# Substitutions in a minibinder against a plant cysteine proteinase

How does a small protein grip a surface that is part oily and part polar? This site on a cysteine proteinase from a flowering plant mixes hydrophobic side chains, which favor burial, with polar groups that need hydrogen-bond partners once water is displaced. All structures and binding effects here are predicted by computer, not measured.

Target sequence: METPIMVKNAGLLLTTLCVLWIPSMASETHRLPKYNSESMQRRYNRWLAKHGRRYKTRDEYLLRFGIYMSNVQFINDFNSRNLSYKLTDNKFADLGNDEFRSIYLGYNHDTRQYPSSNSSARFKVPTAVDWGEEGAGTGVDWREEGAVTAVKDQGQCGSCWAFSAVAAIEGINKIKTGKLVSLSEQELVDCDVNKDNQGCSGGYMEKAFSFVTENGGITSENDYPYNGQDNPCEQAKTKDYAVTINGYGKVPPNAEEFLQLILSLQPVSVAIDASGYEFQLYSEGIFSGFCGVTLNHGVTAIGYGGTGDDRYWIVKNSWGEDWGENGYIRMARGTGDEKGICGILMEGSYPMKN

Starting binder sequence: IDDVFDKIGLTKSQRNVLKFVFKKYGLASEDDIDIFKRFIKGELDEDELKDKVDDEKFEMFVYFRRLLFGNDPNYPDIFK

A model of the two together, with the target as the first chain:
């Protein structure tokens, strides 16, 4: 049952093999009914009831059941290795990974950044972080300071960039004013529309910070509620803004000490590679599995903790409370990878507030 | 440097992280600490800072000031 930590990459290989295997399993129809089909059927019916899942047709029901079985087998194989984290048949367990990626990821990676005047790019930053003598010690969790709203749910809209930016703004507002105010992602989706930010088709957190700064503020969740769709901008609602910011800063890329430093001061918007089955099906523990550095999902770092090999970032996601650890993920920190776990060190940004 | 951190209102934990990073990136000597303190108090402008430190320290001190005070044009008033 116990699997050494050094086999973390085996999960990615199994994910790849599972994807390739799904067509093969479909072509061998006589074997599928012979493997625990009654037990799996009862498990699937419980899963459907738990997640309120309804399909319109029997053909879709059967397709989704096949995907669910494949994902459960992957989960069981993965969990049998006893790594630093576990997977579960969460609300995404009836999705193939390609389908999952197309629906729930919404960070638009732009490799042609603005080349001039970026102050953080103008000084030398170490490529590796040595935590052998960490003097700070204990960690940070902005939930303990009341600086984090409840986990939200973007739904089937690629608006993770808006949720990431809003969570960071909610945080700095609590820190500077003492007030935690839930703020409107829908205002960003509807009104921050340009060549870079495209509502449910993706965007960037730093562009969202620029929008809020230039607009003169952002309104509350109550005044401009989330509906998970692209809508025309409700200009009148943007006039009664609840919170202001004064620009944004960038975390020096590939500099773990700076992400930790800025997190000690406020929540930070980060981009990650969330495209793997391990991230899709994440349940609990310190996420240390193989993931790429192709940034495709915006989230918010709200702290860090742990000691030795069990160090982690605390990350707020926007896929509801029923994904991960009550909507959060702990991601390995101090891995030695220049770009950090899933590229978390590559594109950090944070709102400034006077 | 703790006197500066006191005026900003940082917790003990925040100060420890800032000191670790600041020391690693150029605030290790008494002279550098003094120059940085004069810079954030508004006693030195950016042109004067350029004359007192090398290019790498200049960029780092500007970054650190912006990290601590954001875009607030009135930040030196806390030191008066």
């Amino acid at each position: 049952m116990e699997t050494p930590i050094m086999v973390k990459n085996a999960g990615l290989l199994l994910t790849t093999l599972c994807v390739l295997w799904i067509p093969s399993m479909a072509s061998e129809t006589h074997r599928l009914p012979k493997y625990n089909s009654e037990s799996m059927q009862r498990r699937y019916n419980r899963w459907l009831a738990k997640h309120g899942r309804r399909y319109k047709t029997r053909d879709e029901y059967l397709l989704r059941f096949g995907i669910y079985m494949s994902n459960v087998q992957f989960i069981n194989d993965f969990n049998s290795r006893n790594l630093s984290y576990k997977l579960t048949d969460n609300k995404f367990a009836d999705l193939g990974n390609d389908e999952f990626r197309s629906i729930y990821l919404g960070y638009n990676h732009d490799t042609r950044q603005y080349p001039s005047s970026n102050s953080s790019a103008r000084f030398k930053v170490p490529t590796a972080v040595d935590w052998g003598e960490e003097g700070a010690g204990t960690g940070v969790d902005w939930r303990e300071e009341g600086a984090v709203t409840a986990v939200k749910d973007q739904g089937q809209c690629g608006s993770c960039w808006a949720f990431s930016a809003v969570a960071a703004i909610e945080g700095i507002n609590k820190i500077k004013t003492g007030k935690l105010v839930s703020l409107s992602e829908q205002e960003l989706v509807d009104c921050d529309v340009n060549k870079d930010n495209q509502g449910c088709s993706g965007g960037y957190m730093e562009k969202a910070f620029s929008f809020v700064t230039e607009n003169g503020g952002i309104t509350s969740e109550n005044d401009y509620p989330y509906n998970g769709q692209d809508n025309p901008c409700e200009q009148a609602k943007t006039k009664d803004y609840a919170v202001t910011i004064n620009g944004y800063g960038k975390v020096p890329p590939n500099a773990e000490e700076f992400l930790q430093l800025i997190l000690s001061l406020q929540p930070v918007s980060v981009a990650i590679d969330a495209s793997g089955y391990e991230f899709q099906l994440y349940s609990e523990g310190i996420f240390s599995g193989f993931c790429g550095v192709t940034l495709n999902h915006g989230v918010t770092a709200i702290g860090y903790g742990g000691t030795g090999d069990d160090r982690y970032w605390i990350v707020k996601n926007s896929w509801g409370e029923d994904w991960g650890e009550n909507g959060y993920i702990r991601m390995a920190r101090g891995t030695g990878d220049e770009k950090g776990i899933c590229g978390i060190l590559m594109e950090g940004s944070y709102p400034m507030k006077n | 440097i703790d006197d500066v951190f006191d005026k900003i209102g940082l917790t003990k934990s925040q100060r420890n992280v800032l000191k670790f990073v600041f020391k690693k990136y150029g605030l290790a000597s008494e002279d550098d600490i003094d120059i940085f303190k004069r810079f954030i108090k508004g006693e030195l402008d950016e042109d004067e800072l350029k004359d007192k430190v090398d290019d790498e320290k200049f960029e780092m001190f500007v970054y650190f000031r912006r990290l601590l005070f954001g875009n607030d044009p009135n930040y030196p008033d806390i030191f008066k």

The 80-residue binder meets the target mainly through helices 2 and 5, and every residue numbered above 80 belongs to the target. Each design is made from the incumbent, the best design so far, and compared with it.

## Tyr25Met

Q: Does Tyr25Met strengthen binding to the target?

A: No, predicted binding gets much weaker. On helix 2, the binder's Tyr25 lies against target Pro126, Glu257 and Phe258, while methionine only grazes Lys124 and Pro126. Binder Gln14, Leu18 and Val21 also lose contacts, suggesting that the ring helps seat the helix in this sequence. The starting design remains the incumbent.

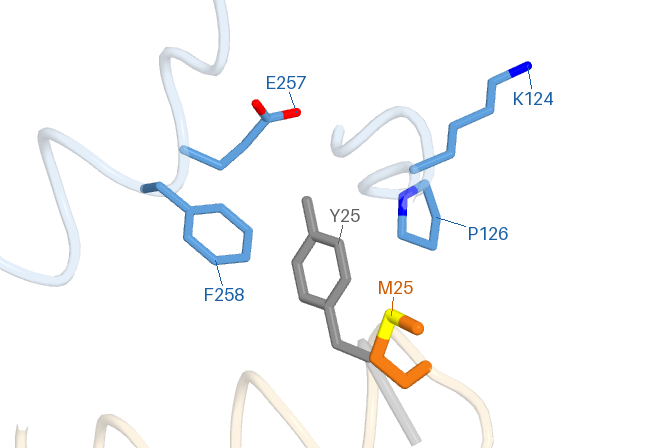
Tyr25Met, with the old side chain in gray, the new one in orange, and target Lys124, Pro126, Glu257 and Phe258 in blue. These views use one predicted model apiece and draw its polar contacts as dashes; the description keeps to bonds found in a majority of the models.

## Phe20Glu

Q: Is Phe20Glu likely to hurt the interaction?

A: Yes, it is predicted to hurt. Phe20 on helix 2 rests against target Trp131, whereas glutamate meets Gly135. Trading an aromatic contact for a charged group that prefers water probably accounts for the loss. Phe20 stays.

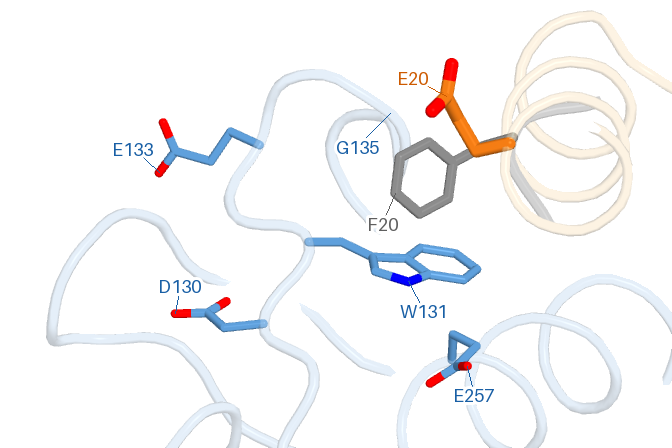
Phe20Glu near target Trp131, Gly135 and Glu257.

## Ser13Asn

Q: Would the Ser13Asn variant be a stronger or a weaker candidate?

A: Stronger, by prediction. Ser13 on helix 2 only brushes target Gly139, but asparagine hydrogen-bonds to the backbone of Thr138. The longer side chain appears to bring its amide within reach of this loop. Although binder Glu59 loses contact with target Phe123, this design becomes the incumbent.

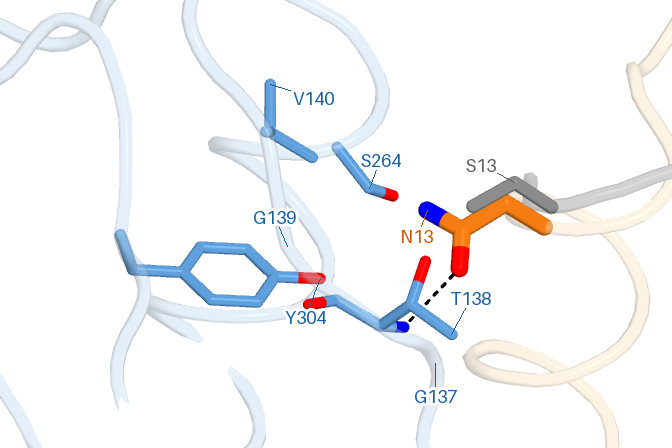
Ser13Asn beside target Gly137, Thr138, Gly139 and Tyr304.

## Lys24Val

Q: Lys24Val: keep or toss, binding-wise?

A: Toss; modelled binding worsens sharply. Lys24 on helix 2 lies along target Pro126 and Glu257, forming a salt bridge with the latter. Valine, short and uncharged, touches Pro126 and Val129 but cannot make that bridge. The binder also shifts, and its Asn13 replaces Gln14 in bonding to the backbone of target Ser264. The charge pair may therefore help position the helix.

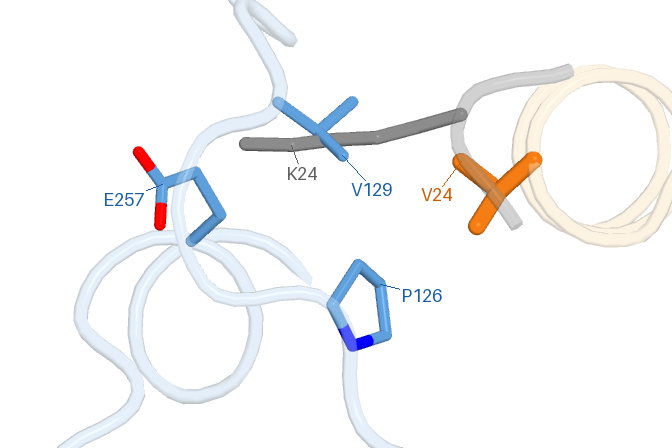
Lys24Val with target Pro126, Val129 and Glu257.

## Asn16Glu and Leu18Phe

Q: Which tag fits Asn16Glu with Leu18Phe: better, worse or tie?

A: Better, as computed. Both positions lie on helix 2. Leu18 contacts target Leu261, while the larger phenylalanine spans Leu261 and Leu265. Asn16 skims target Gly135, and Glu16 finds no consistent partner in this model. Broader hydrophobic packing is a plausible cause, but the substitutions arrive together, so neither can take sole credit. Both enter the incumbent.

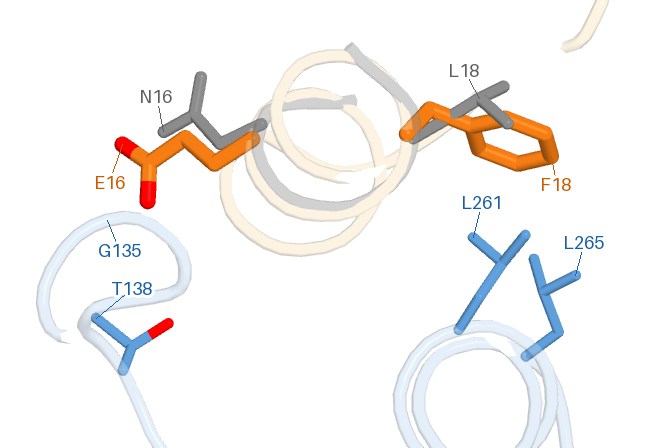
Asn16Glu and Leu18Phe with target Gly135, Thr138, Leu261 and Leu265.

## Val17Asn

Q: What is the predicted binding consequence of Val17Asn?

A: Improvement. Val17 on helix 2 sits against target Leu261. Asparagine keeps that contact and adds hydrogen bonds to Gln260 and Tyr304, while binder Asn13 gains a bond to the backbone of target Gly139. A compact amide seems to suit this border between hydrophobic and polar surface. Asn17 is carried forward.

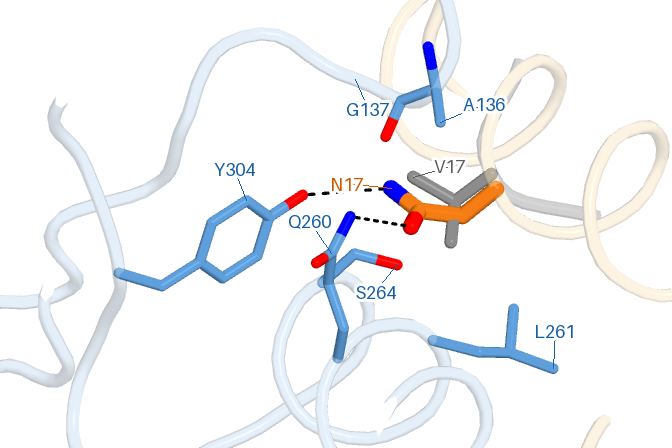
Val17Asn among target Gln260, Leu261, Ser264 and Tyr304.

## Arg66Trp

Q: Does Arg66Trp strengthen binding?

A: No, predicted binding stays about the same. On helix 5, arginine and tryptophan both lean on target Met352, and binder Asp72 loses its packing against target Asn354. The indole apparently offers little beyond what arginine's aliphatic stem supplies. The incumbent keeps Arg66.

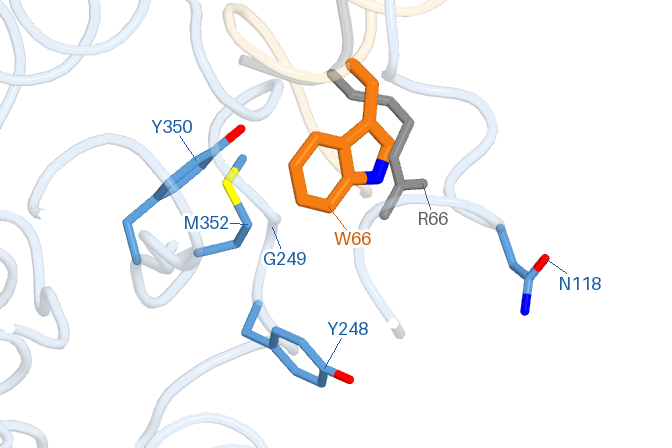
Arg66Trp near target Tyr248, Tyr350 and Met352.

## Glu16Asp

Q: Could you say whether Glu16Asp is likely to hurt the interaction?

A: No, the interaction is expected to stay about the same. In the current incumbent, Glu16 hydrogen-bonds to the backbone of target Gly137. The shorter aspartate makes only glancing contact with Gly135, Ala136 and Gly137. That bond seems to contribute little, perhaps because water competes for it. Glu16 remains.

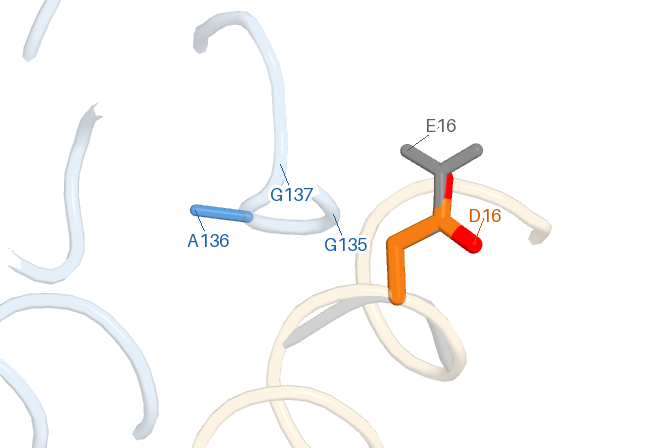
Glu16Asp alongside target Gly135, Ala136 and Gly137.

## Asn71Tyr

Q: Would Asn71Tyr make a stronger or a weaker candidate?

A: Neither; it is predicted to be roughly equivalent. Asn71, in a binder loop, hydrogen-bonds to the backbone of target Asn246 and uses its own backbone to bond with Asn354. Tyrosine instead nestles against Asn246 and Met352, so packing may offset the lost bonds. The incumbent is unchanged.

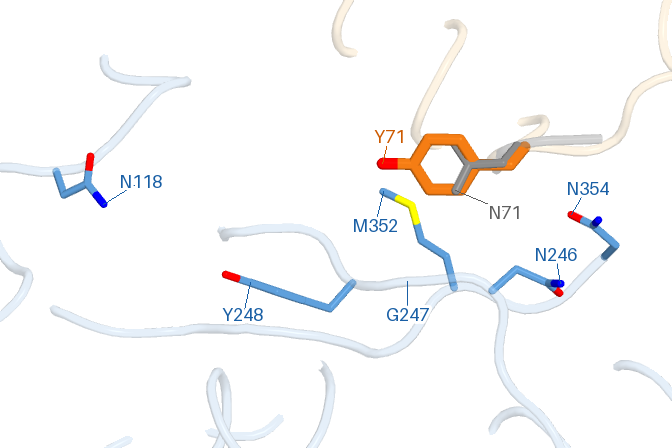
Asn71Tyr with target Asn246, Met352 and Asn354.

## Val21Arg

Q: Val21Arg: keep or toss?

A: Toss; computed binding is far worse. Val21 on helix 2 fits against target Glu257, Phe258 and Leu261. The arginine variant cannot be placed reliably on the target, so its contacts are unknown. A long, charged side chain probably fits poorly in this largely hydrophobic spot, even with Glu257 nearby.

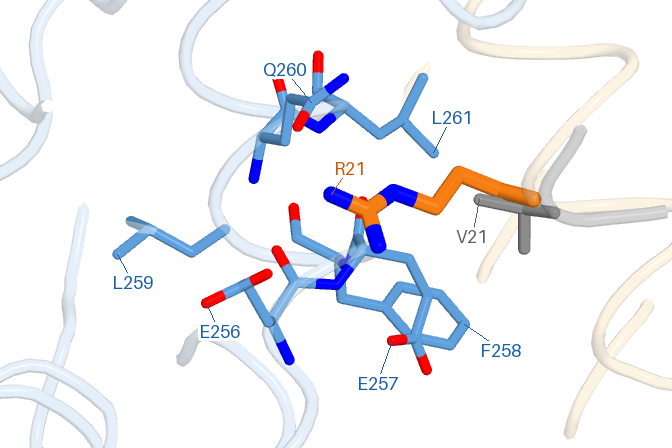
Val21Arg laid onto the incumbent's pose, with target Glu257, Phe258 and Leu261.

## Arg66Tyr

Q: Better, worse or tie: how should Arg66Tyr be tagged?

A: A predicted tie. Tyrosine retains arginine's contact with target Met352, touches Tyr248 and hydrogen-bonds to its backbone. Elsewhere, binder Phe20 meets target Glu134 and binder Lys23 forms a salt bridge with target Asp130, but binder Asn71 loses its bonds to Asn246 and Asn354. Gains and losses may cancel, and Arg66 stays.

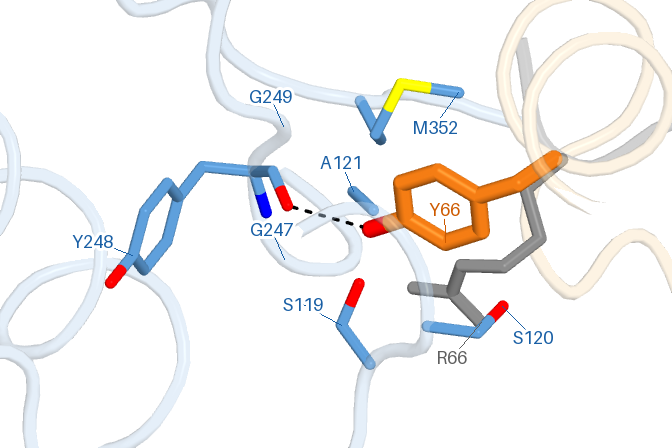
Arg66Tyr near target Gly247, Tyr248 and Met352.

## Glu16Asp and Tyr25Met

Q: What is the predicted binding consequence of Glu16Asp with Tyr25Met?

A: Negligible. Asp16 gives up the backbone bond to target Gly137. Met25 loses tyrosine's packing and hydrogen bond with Glu257, but keeps Val125, Pro126 and Phe258 and adds Phe123. Binder Glu56 and Glu59 gain contacts with target Phe123 and Arg122, respectively.

Tyr25Met alone is very costly in the starting design, where methionine scarcely reaches the target. The substitutions since adopted along helix 2 may steady it enough for methionine to pack, although a role for Asp16 cannot be excluded. Neither substitution is carried forward.

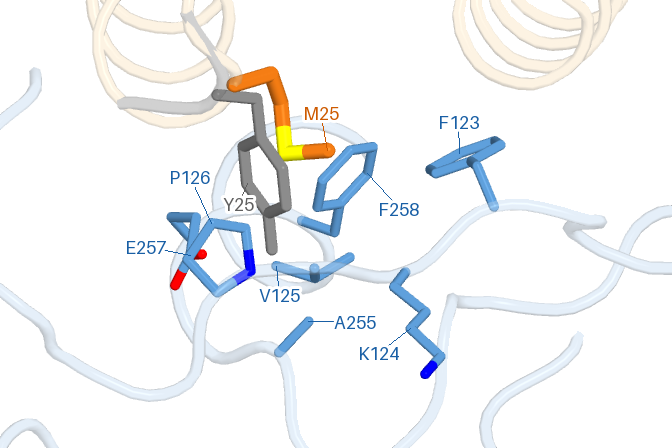
Tyr25Met with target Phe123, Val125, Pro126, Glu257 and Phe258.

## Asn17Phe

Q: Does Asn17Phe strengthen binding?

A: No, modelled binding becomes far weaker. Phenylalanine contacts target Ala136, Gln260 and Leu261 but cannot reproduce asparagine's hydrogen bonds to Gln260 and Tyr304. Binder Asn13 also loses its bonds to Thr138, Gly139 and Tyr304. The bulky ring appears to disrupt a shared polar network, and a new bond from binder Arg66 to the backbone of target Tyr248 does not compensate. Asn17 stays.

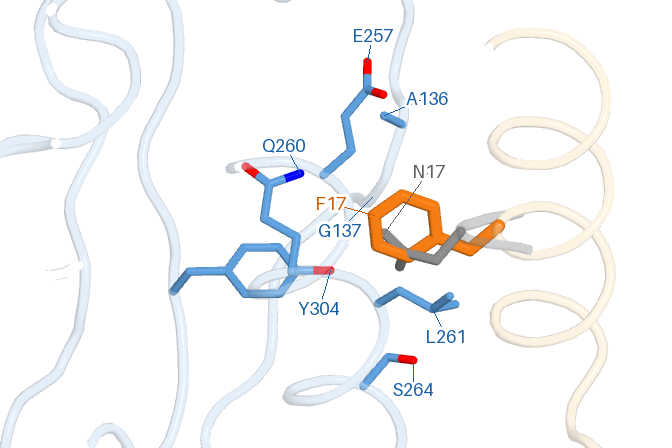
Asn17Phe among target Ala136, Gln260, Leu261 and Tyr304.

## Glu16Leu

Q: Is Glu16Leu likely to hurt the interaction?

A: No, the predicted interaction is about the same. Leucine lacks glutamate's bond to target Gly137 and only grazes Gly135. Binder Asn13 also loses its bonds to the backbone of Thr138 and Gly139. The contacts do not explain why these losses cost so little. The incumbent stands.

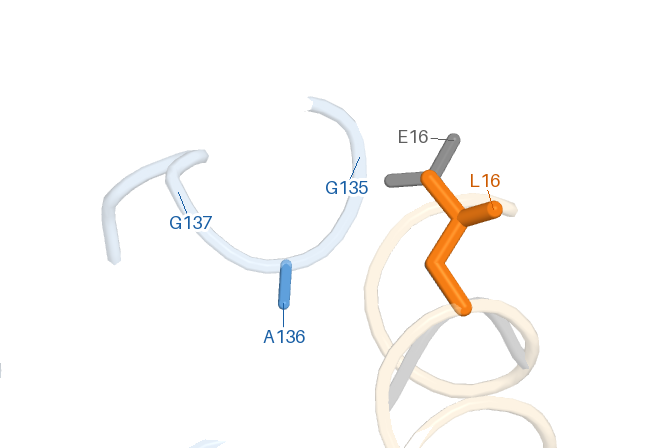
Glu16Leu alongside target Gly135, Ala136 and Gly137.

## The best design

The best design carries Ser13Asn, Asn16Glu, Val17Asn and Leu18Phe. Its predicted binding is far better than that of the start, and its interface is modelled with confidence.

Final binder sequence: IDDVFDKIGLTKNQRENFKFVFKKYGLASEDDIDIFKRFIKGELDEDELKDKVDDEKFEMFVYFRRLLFGNDPNYPDIFK

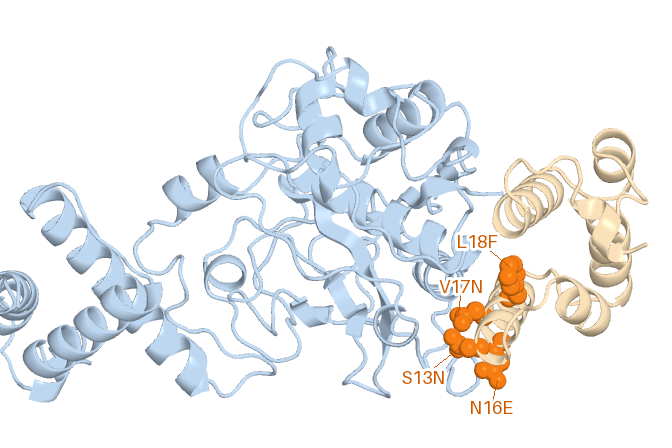
The whole complex, with the target in pale blue, the binder in pale orange, and the side chains that differ from the start as orange spheres.

## What this target wants from a binder

The predictions favor a hydrophobic center with well-placed polar groups at its edge. On binder helix 2, Phe18 and a compact, nonpolar Val21 cover target Phe258, Leu261 and Leu265. Binder Met60, Tyr63, Phe64 and Leu67 extend the packing from helix 5, although no substitution tests them.

At the edge, the predictions favor asparagines at binder positions 13 and 17 for hydrogen bonding, lysine at 24 opposite target Glu257, and phenylalanine over glutamate at 20. Tyrosine is the safer choice at 25, since tolerance for methionine depends on the surrounding sequence. Positions 16, 66 and 71 accept the alternatives tried without clear gain. The changes to avoid most are a long, charged residue at 21, a bulky nonpolar ring at 17 and a short, uncharged side chain at 24.